Designing a minibinder against a Fulvivirgaceae nicotinamidase-related amidase

Target amidase sequence: MTASEKTALIVIDVQYGIDEAGHWGGNRNNPSAEDNIARLLKHCRALNLPIVIIQHDSVDPSSPFRPGQKGNQLKDFVTVLPGEKSIHKSTANAFIRTDLENFLRAHNISKVIITGFVTNNSVEATARMAGELGFRTTVVSDATASFDKIGVDGATYSSTLIHQVSLSNLKDEYASIATTAEVIASLTPTSKPLIA

Starting 88-residue minibinder: MVLIKSEVKNGKRLNVVLDEKGNLWQILFPKPDEYFAVTIPAGYLTEEKALELHKKLIGKEFEDLEEFYDEIKEFVKEYLKEKKEAEQ

Predicted complex (target, then binder):
């Protein structure tokens, strides 16, 4: 039977607009993040785990995530299947003015695994609040990514540095950090082997 | 893990899954947060036979893992017996 906490996979803002690198600062790290998100989706679907697909609807007229354009559309491998939860958000934080918390509570979900884009924005904001709300939260380091960022001092900080610092600020305070492989291993159920 | 088949009947989901070792799983979800999982070792069944087994299991009521396991065991034993006889 079930031996572990009920877990949901949360997929944040995996939309075509993320590929407009110039808008985001360029030099995205983790080029395999989409492949890893696809691996997580496949694994969680095989095990019938709850999946929440978050779609960002930007209110910024210049954003590629603004509704009504290609950039707003989910990438094709992130197809919402029957029974999966779809949520639209207009802030970085997927809990704000959405039914995300109500959905998680109503389905007795106590653990969340967070993937998607970008590490230092929607991922960080959502993971921080999930931890504050009492969910056991994991952010998947190789299924998230950042872009170069111009800092308050005017210097350009690399996407890798921004990504690592964002995850480090979450680690052990709001969330655990794990790789895709570690998450897949942790979600593999106990089975009874057939002995014939 | 690769999902081979997923179907819902009588409010219960039954999945056929192939793992990386070549084992075929039958995973029944009698409720959304419960499961009965049986792993059939590589070489015992073909995928075609695992789908045939799926057809026999889908929609049936099982009280616990042991009842689910016993149904699967009986199917596999009968298939292996028939396969052995056909090879003679």
């Amino acid at each position: 039977m079930t031996a572990s906490e009920k877990t949901a996979l949360i997929v944040i803002d995996v939309q075509y607009g993320i590929d407009e690198a110039g808008h985001w600062g360029g030099n995205r790290n983790n080029p395999s993040a989409e492949d890893n998100i696809a691996r997580l989706l496949k694994h969680c679907r095989a095990l019938n785990l709850p999946i929440v697909i978050i779609q960002h609807d930007s209110v910024d007229p210049s954003s590629p995530f603004r509704p009504g354009q290609k950039g707003n559309q989910l990438k094709d491998f992130v197809t919402v299947l029957p029974g999966e939860k779809s949520i639209h958000k207009s802030t970085a934080n997927a809990f704000i003015r959405t039914d995300l918390e109500n959905f998680l509570r109503a389905h007795n979900i106590s653990k969340v695994i967070i993937t998607g884009f970008v590490t230092n924005n929607s991922v960080e904001a959502t993971a921080r609040m999930a931890g504050e709300l009492g969910f056991r939260t994991t952010v998947v380091s190789d299924a998230t990514a950042s872009f170069d960022k111009i800092g308050v001092d005017g210097a350009t900080y690399s996407s890798t540095l921004i990504h690592q610092v964002s995850l480090s600020n979450l680690k052990d305070e709001y969330a655990s950090i794990a790789t895709t492989a570690e998450v897949i291993a942790s979600l593999t159920p106990t089975s009874k082997p057939l002995i014939a | 893990m690769v999902l081979i088949k997923s179907e819902v009947k009588n409010g219960k989901r039954l999945n056929v899954v192939l793992d990386e070792k070549g084992n075929l799983w039958q995973i029944l979800f009698p409720k959304p947060d419960e499961y009965f999982a049986v792993t059939i070792p590589a070489g015992y069944l073909t995928e075609e036979k695992a789908l045939e087994l799926h057809k026999k299991l889908i929609g049936k009521e099982f009280e616990d893992l042991e009842e689910f396991y016993d149904e699967i065991k009986e199917f596999v034993k009968e298939y292996l017996k028939e396969k052995k006889e056909a090879e003679q």

The site has two main parts. At the target's C-terminal tail, the binder's fourth strand pairs with the backbone of Lys192 and Leu194, while a binder helix lies against their side chains. The binder's other strands meet a target helix ending at Ala46 and Leu47, and the adjoining Asn48.

All structures and binding verdicts here are computed rather than measured. Each trial makes substitutions in the parent, the best design so far, and is compared with it.

1. Q: Would the L3Q/Y35N variant be a stronger or a weaker candidate for binding the target? A: Far weaker, the prediction suggests, so the parent stays. In the parent, strand residue Leu3 rests on target Ala46, while loop residue Tyr35 lies against target Met1 and Pro189 and hydrogen-bonds to the target's Thr190 backbone. The variant cannot be placed reliably. Polar amides probably replace these nonpolar surfaces poorly, though the two effects cannot be separated.

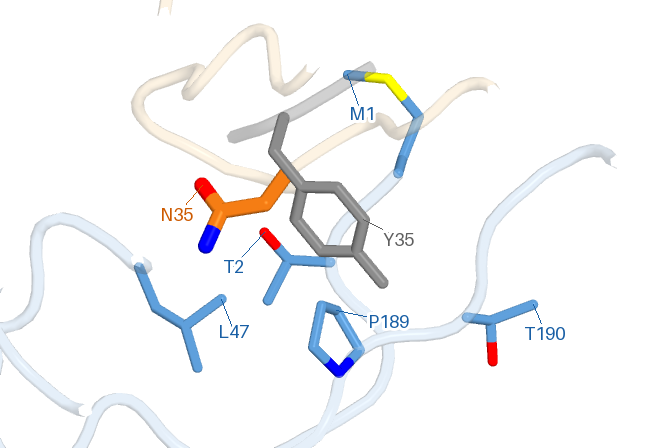
Y35N overlaid on the parent's pose near target Met1, Pro189 and Thr190, with the old side chain gray, the new one orange and target residues blue. These views use one predicted model apiece and draw its polar contacts as dashes; some don't hold up in repeat predictions, and the text doesn't count them.

2. Q: Should D33G/T39H be considered a gain-of-binding variant? A: No, predicted binding is about neutral, and neither substitution is kept. Binder loop position 33 only grazes the target's N-terminal region as either Asp or Gly. On the fourth strand, His39 retains Thr39's hydrogen bonds to target Ser191 and the backbone of Lys192 and Leu194. It adds contact with target Pro193, without a net benefit to the pair.

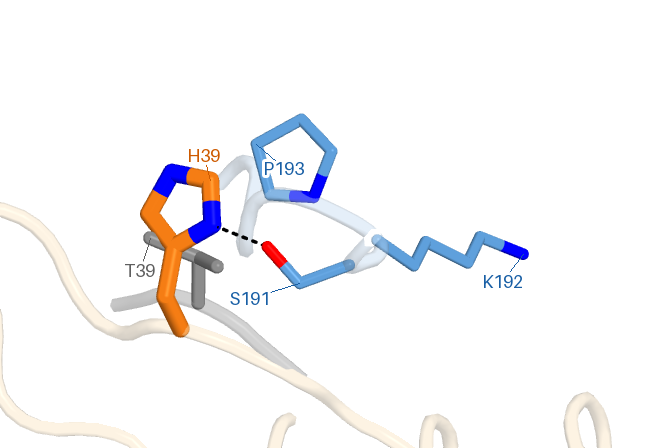
T39H beside target Ser191, Lys192 and Pro193.

3. Q: What is the best estimate of whether V17A/I40V strengthens, weakens or preserves binding? A: Strengthens, by this prediction, and the variant becomes the parent. Both strand side chains shrink: Ala17 largely gives up Val17's contact with target Ala46, while Val40 still meets target Leu194. Elsewhere, binder Met1 gains hydrogen bonds to target His43, and binder Glu20 forms a salt bridge with target Arg39. Less bulk may let the binder settle differently against the target helix.

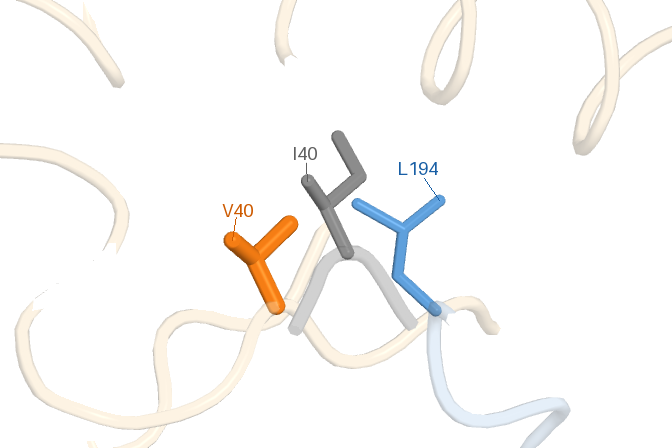
I40V next to target Leu194.

4. Q: Would V2E/T39H make a stronger or a weaker candidate? A: Weaker, it seems from the model, so the parent is unchanged. On the first strand, Glu2 touches target Lys42 as Val2 does, without forming a salt bridge. His39 again keeps the hydrogen bonds and reaches target Pro193, and binder Pro41 gains contact with target Leu194. These contacts do not explain the decline.

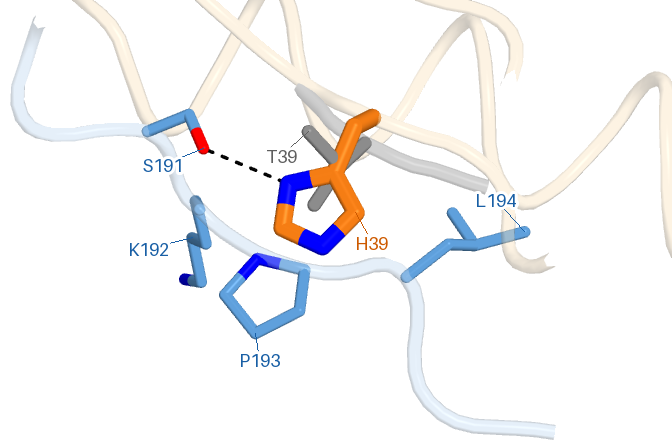
T39H along target Ser191, Lys192, Pro193 and Leu194.

5. Q: Does V2E/K21E count as a gain-of-binding variant? A: Yes, it is predicted to gain binding, and both substitutions carry forward. This time binder Glu2 both lies against target Lys42 and forms a salt bridge with it, which valine cannot do. Binder loop position 21 has no lasting target contact as Lys or Glu. The new charge pair is a plausible cause, but the charge reversal at 21 may also contribute indirectly.

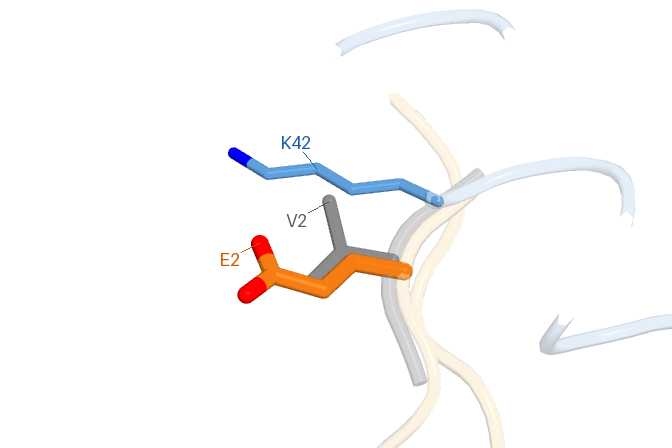
V2E beside target Lys42.

6. Q: Is T39H/Y44Q expected to strengthen, weaken or preserve binding? A: Weaken, by this estimate, and the parent stands. Binder loop residue Tyr44 rests on target Ala196, whereas Gln44 only brushes the tail. His39 adds its Pro193 contact but loses the backbone hydrogen bond to target Lys192, and binder Leu65 also leaves that lysine. Although binder Ala37 gains contact with target Pro189, the hold on the tail appears looser.

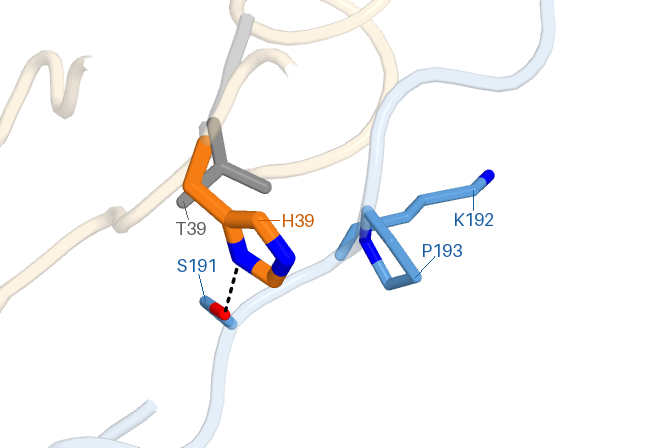
T39H with target Ser191, Lys192 and Pro193.

7. Q: Would the T39H/P41A variant be a stronger or a weaker candidate? A: Weaker, according to the prediction, so it is set aside. Binder Pro41, just past the fourth strand, hardly touches target Leu194. Alanine has the backbone NH that proline lacks, and Ala41 hydrogen-bonds to that residue's backbone. His39 again meets target Pro193, but binder Leu65 loses target Lys192 and binder Tyr69 loses its bond to the target's Ile195 backbone. Bulky histidine may sit less comfortably here than threonine, a good strand former.

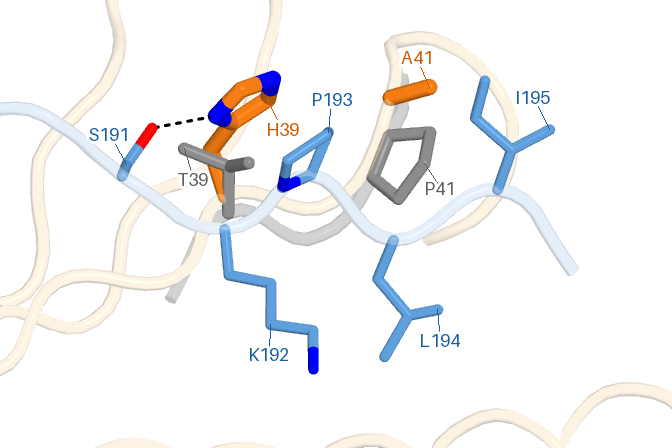
T39H/P41A along target Ser191 to Ile195.

8. Q: Should Y35Q/P41A be considered a gain-of-binding variant? A: No, it loses a great deal of predicted binding and is dropped. Gln35 leaves the tyrosine's partners, target Met1 and Pro189, for target Lys6, Leu49 and the Thr7 backbone. Ala41 only skims the tail here. Some new contacts appear, but binder Arg13 loses its hydrogen bond to target Asn48, and binder Trp25 and Ala37 lose target Pro189 and Ser191, respectively. The rearrangement suggests that the aromatic ring helps position the binder.

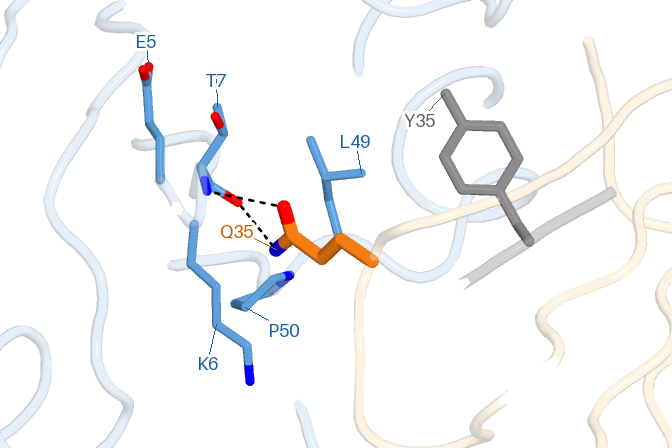
Y35Q near target Lys6, Thr7 and Leu49, with the old binder overlaid on the new pose.

9. Q: By the best estimate, does W25Y/V38T strengthen, weaken or preserve binding? A: It greatly weakens predicted binding, and the parent remains. On the third strand, Trp25 spans target Thr188, Pro189 and Ser191, while the smaller Tyr25 reaches only the last two. Binder position 38, on the fourth strand, has little target contact as Val or Thr. Reduced ring coverage may matter, but the contacts do not fully account for so large a drop.

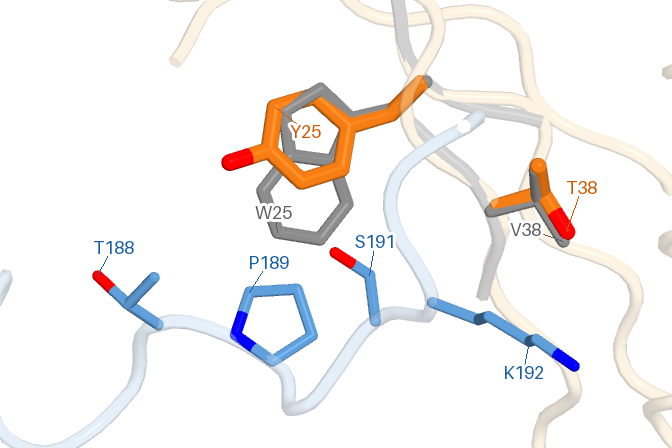
W25Y/V38T beside target Thr188, Pro189, Ser191 and Lys192.

10. Q: Would Y35F/Y69W be a stronger or a weaker candidate for binding? A: Weaker, the model indicates, so neither substitution stays. Phe35 preserves the loop's contacts with target Met1 and Pro189. On the binder helix, Trp69 still covers target Lys192 and Leu194, but its hydrogen bond goes to the backbone of target Pro193 instead of Ile195. Both positions remain aromatic, so the lost hydroxyls or the larger ring at 69 may be responsible.

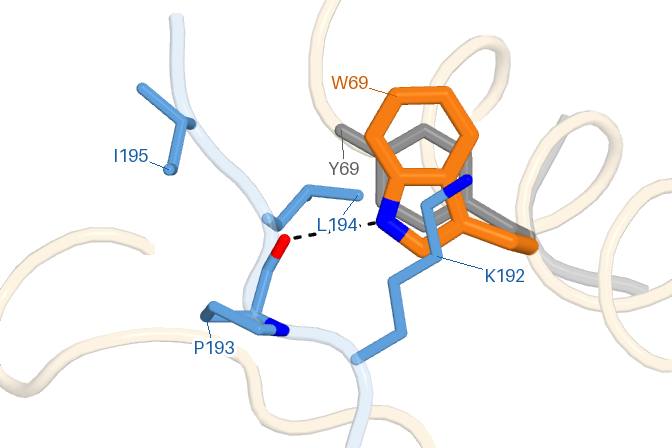
Y69W against target Lys192, Pro193, Leu194 and Ile195.

11. Q: Is Y35R/Y69I a gain-of-binding variant? A: No, a large loss is predicted, and the parent is retained. Arg35 gives up target Met1 and Pro189 and merely grazes target Leu47 and Leu187. Ile69 keeps target Lys192 but loses Leu194 and the Ile195 hydrogen bond. Binder Ala37 and Thr39 both lose their backbone bonds to target Lys192, despite new contacts nearby. Removing both rings seems to unsettle the strand pairing.

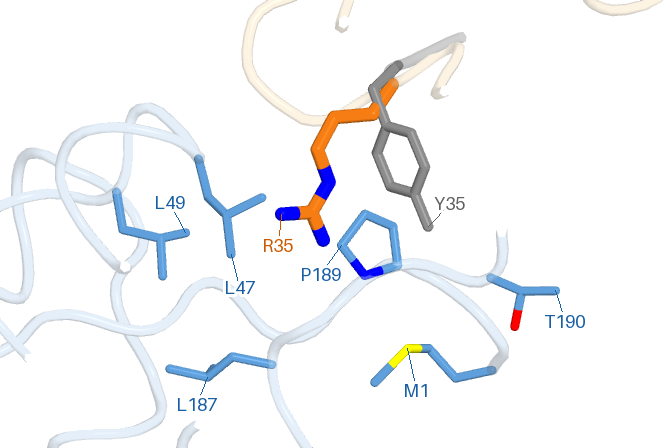
Y35R near target Met1, Leu47, Leu187 and Pro189.

12. Q: Should we expect D33W/P41A to strengthen, weaken or preserve binding? A: Strengthen, by this computed estimate, and it becomes the parent. Where binder Asp33 makes only glancing contacts, Trp33 lies against target Lys6, Pro50 and Ile109 and forms a backbone hydrogen bond with target Ala3. The broad ring plausibly suits this largely nonpolar patch. Ala41 bonds to the target's Leu194 backbone, although binder Tyr69 loses its bond to target Ile195. Either substitution, or both, may supply the gain.

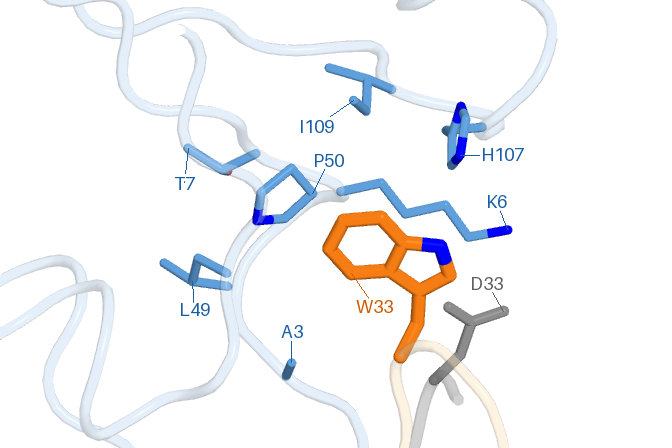
D33W among target Ala3, Lys6, Pro50 and Ile109.

13. Q: Would the W25F/F29L variant be a stronger or a weaker candidate? A: Much weaker, by prediction, so the parent holds. Both residues sit on the binder's third strand, where Trp25 covers target Thr188, Pro189 and Ser191, and Phe29 covers target Leu47 and Asn48. The model finds no dependable arrangement for the variant. The replacements are still hydrophobic, which suggests that size and shape matter at one or both positions.

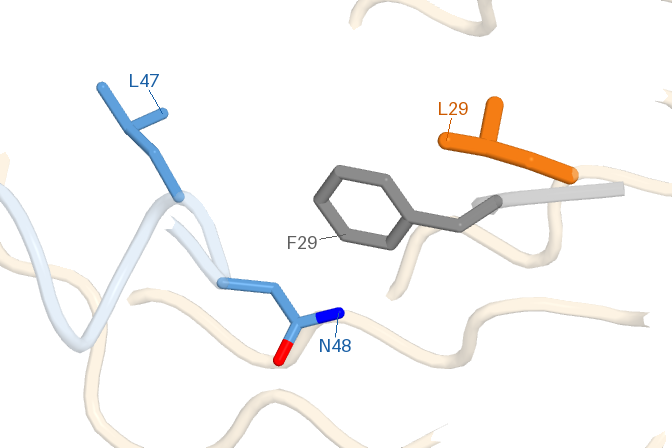
F29L overlaid on the parent's pose beside target Leu47 and Asn48.

14. Q: Should W33D/Y44D be considered a gain-of-binding variant? A: No, it is predicted to lose binding and is not kept. Restoring binder Asp33 leaves only a light touch on target Lys6 in place of the tryptophan's contacts. Asp44 loses the tyrosine's hold on target Ile195 and Ala196. Binder Ala41 also loses its backbone bond, though binder Tyr69 regains its bond to the tail. Short, charged side chains appear ill suited to these mostly nonpolar surfaces.

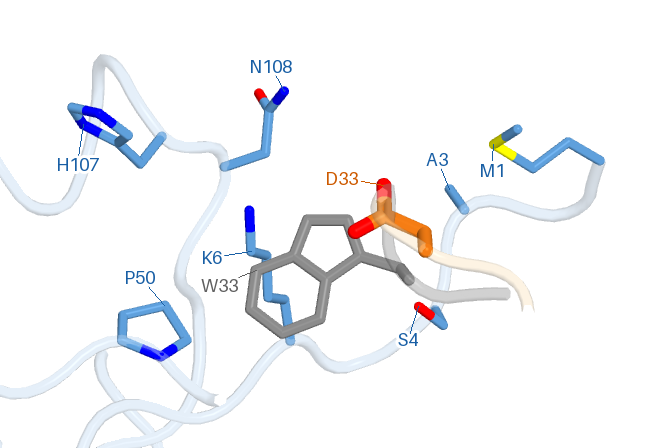
W33D near target Ala3, Lys6 and Pro50.

15. Q: What is the best estimate of whether I27V/K73Q strengthens, weakens or preserves binding? A: Weakens it sharply, by this prediction, leaving the parent in place. Binder strand residue Ile27 only brushes target Ala46 and Leu47, while binder helix residue Lys73 lies against target Leu194, presumably through its long carbon chain. The variant has no trustworthy pose. Shortening both side chains may remove support, but these modest contacts leave the size of the loss unexplained.

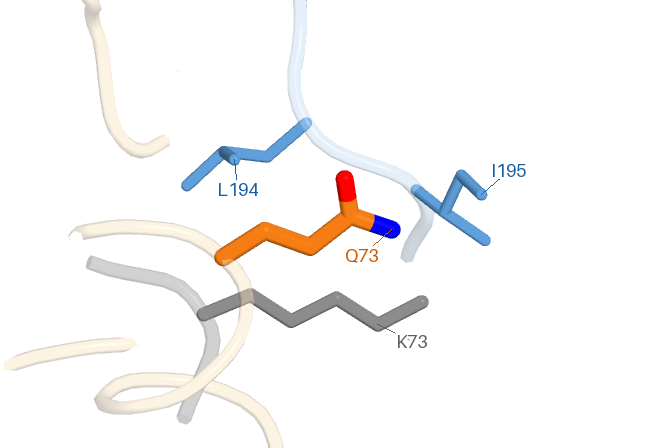
K73Q near target Leu194 and Ile195.

16. Q: Would Y35N/E66D make a stronger or a weaker candidate? A: Far weaker, it seems from the model, and it is discarded. In this parent, binder Tyr35 contacts target Met1, Thr2, Ala3, Pro189 and Thr190, while binder helix residue Glu66 forms a salt bridge with target Lys192. Neither replacement holds a stable contact, and binder Trp33 loses target Ala3 and Ile109. Aspartate keeps the charge but may lack the reach, and asparagine probably cannot stand in for the ring.

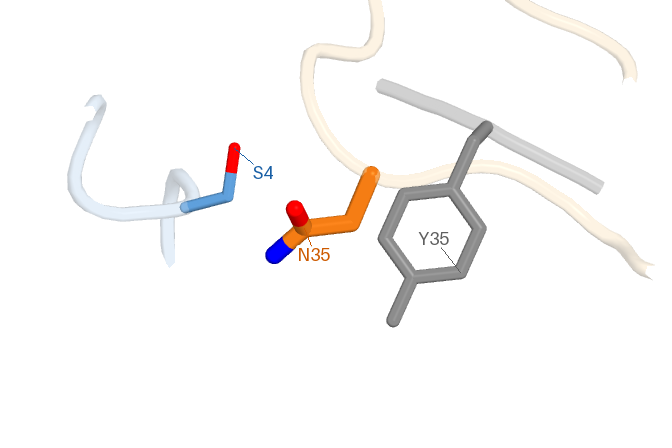
Y35N near target Ser4, with the old binder overlaid on the new pose.

17. Q: Does L3R/Y69I qualify as a gain-of-binding variant? A: No, predicted binding falls steeply, so the parent stays. In the parent, Leu3 rests on target Ala46 and Tyr69 covers target Lys192 and Leu194. No convincing complex emerges for the variant. Arginine would put a charge beside a nonpolar residue, and isoleucine offers less surface than tyrosine, so both parts of the site may suffer.

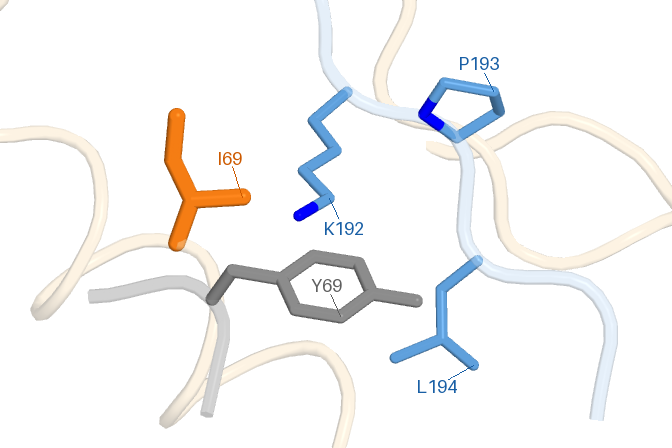
Y69I overlaid on the parent's pose beside target Lys192, Pro193 and Leu194.

The best design overall comes from trial 12 and carries V2E/V17A/K21E/D33W/I40V/P41A. It is predicted to bind far better than the starting design, with a confidently modelled interface.

Final binder sequence: MELIKSEVKNGKRLNVALDEEGNLWQILFPKPWEYFAVTVAAGYLTEEKALELHKKLIGKEFEDLEEFYDEIKEFVKEYLKEKKEAEQ

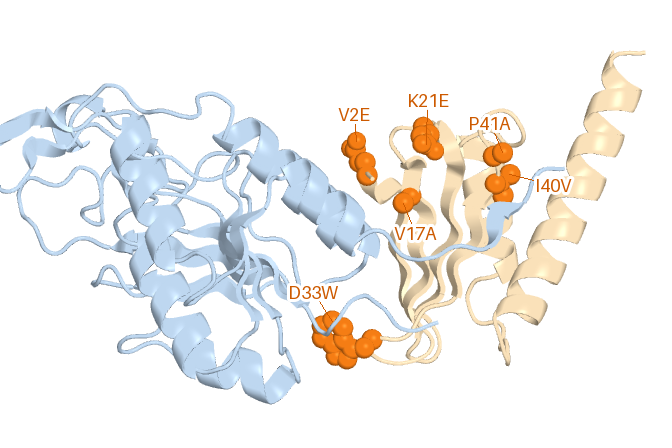
The final complex, with the target pale blue, the binder pale orange and side chains that differ from the start shown as orange spheres.

What does this target want from a binder? Substitutions come in pairs throughout, so preferences at single positions are inferences. Along the target's tail, the predictions favor backbone pairing with Lys192 and Leu194 through binder Ala37, Thr39 and Ala41. They favor a glutamate at binder position 66 to reach target Lys192, with binder Tyr69, Lys73 and Val76 around target Leu194.

They also favor broad aromatic side chains on the binder: Trp25 and Tyr35 at target Pro189, Phe29 at target Leu47 and Asn48, Trp33 at target Pro50 and Ile109, and Tyr44 at the tail's tip. Along the target helix, they favor nonpolar Leu3 and a small residue at binder position 17 near target Ala46, binder Glu2 and Glu20 opposite target Lys42 and Arg39, and binder Arg13 hydrogen-bonded to target Asn48.

The predictions disfavor shrinking those aromatic residues or making them polar, above all Tyr35, whose every replacement appears in a variant with weaker predicted binding. They also argue against polar or charged residues at binder position 3 and shorter side chains at 66 and 73, and they give no reason to prefer histidine over threonine at 39.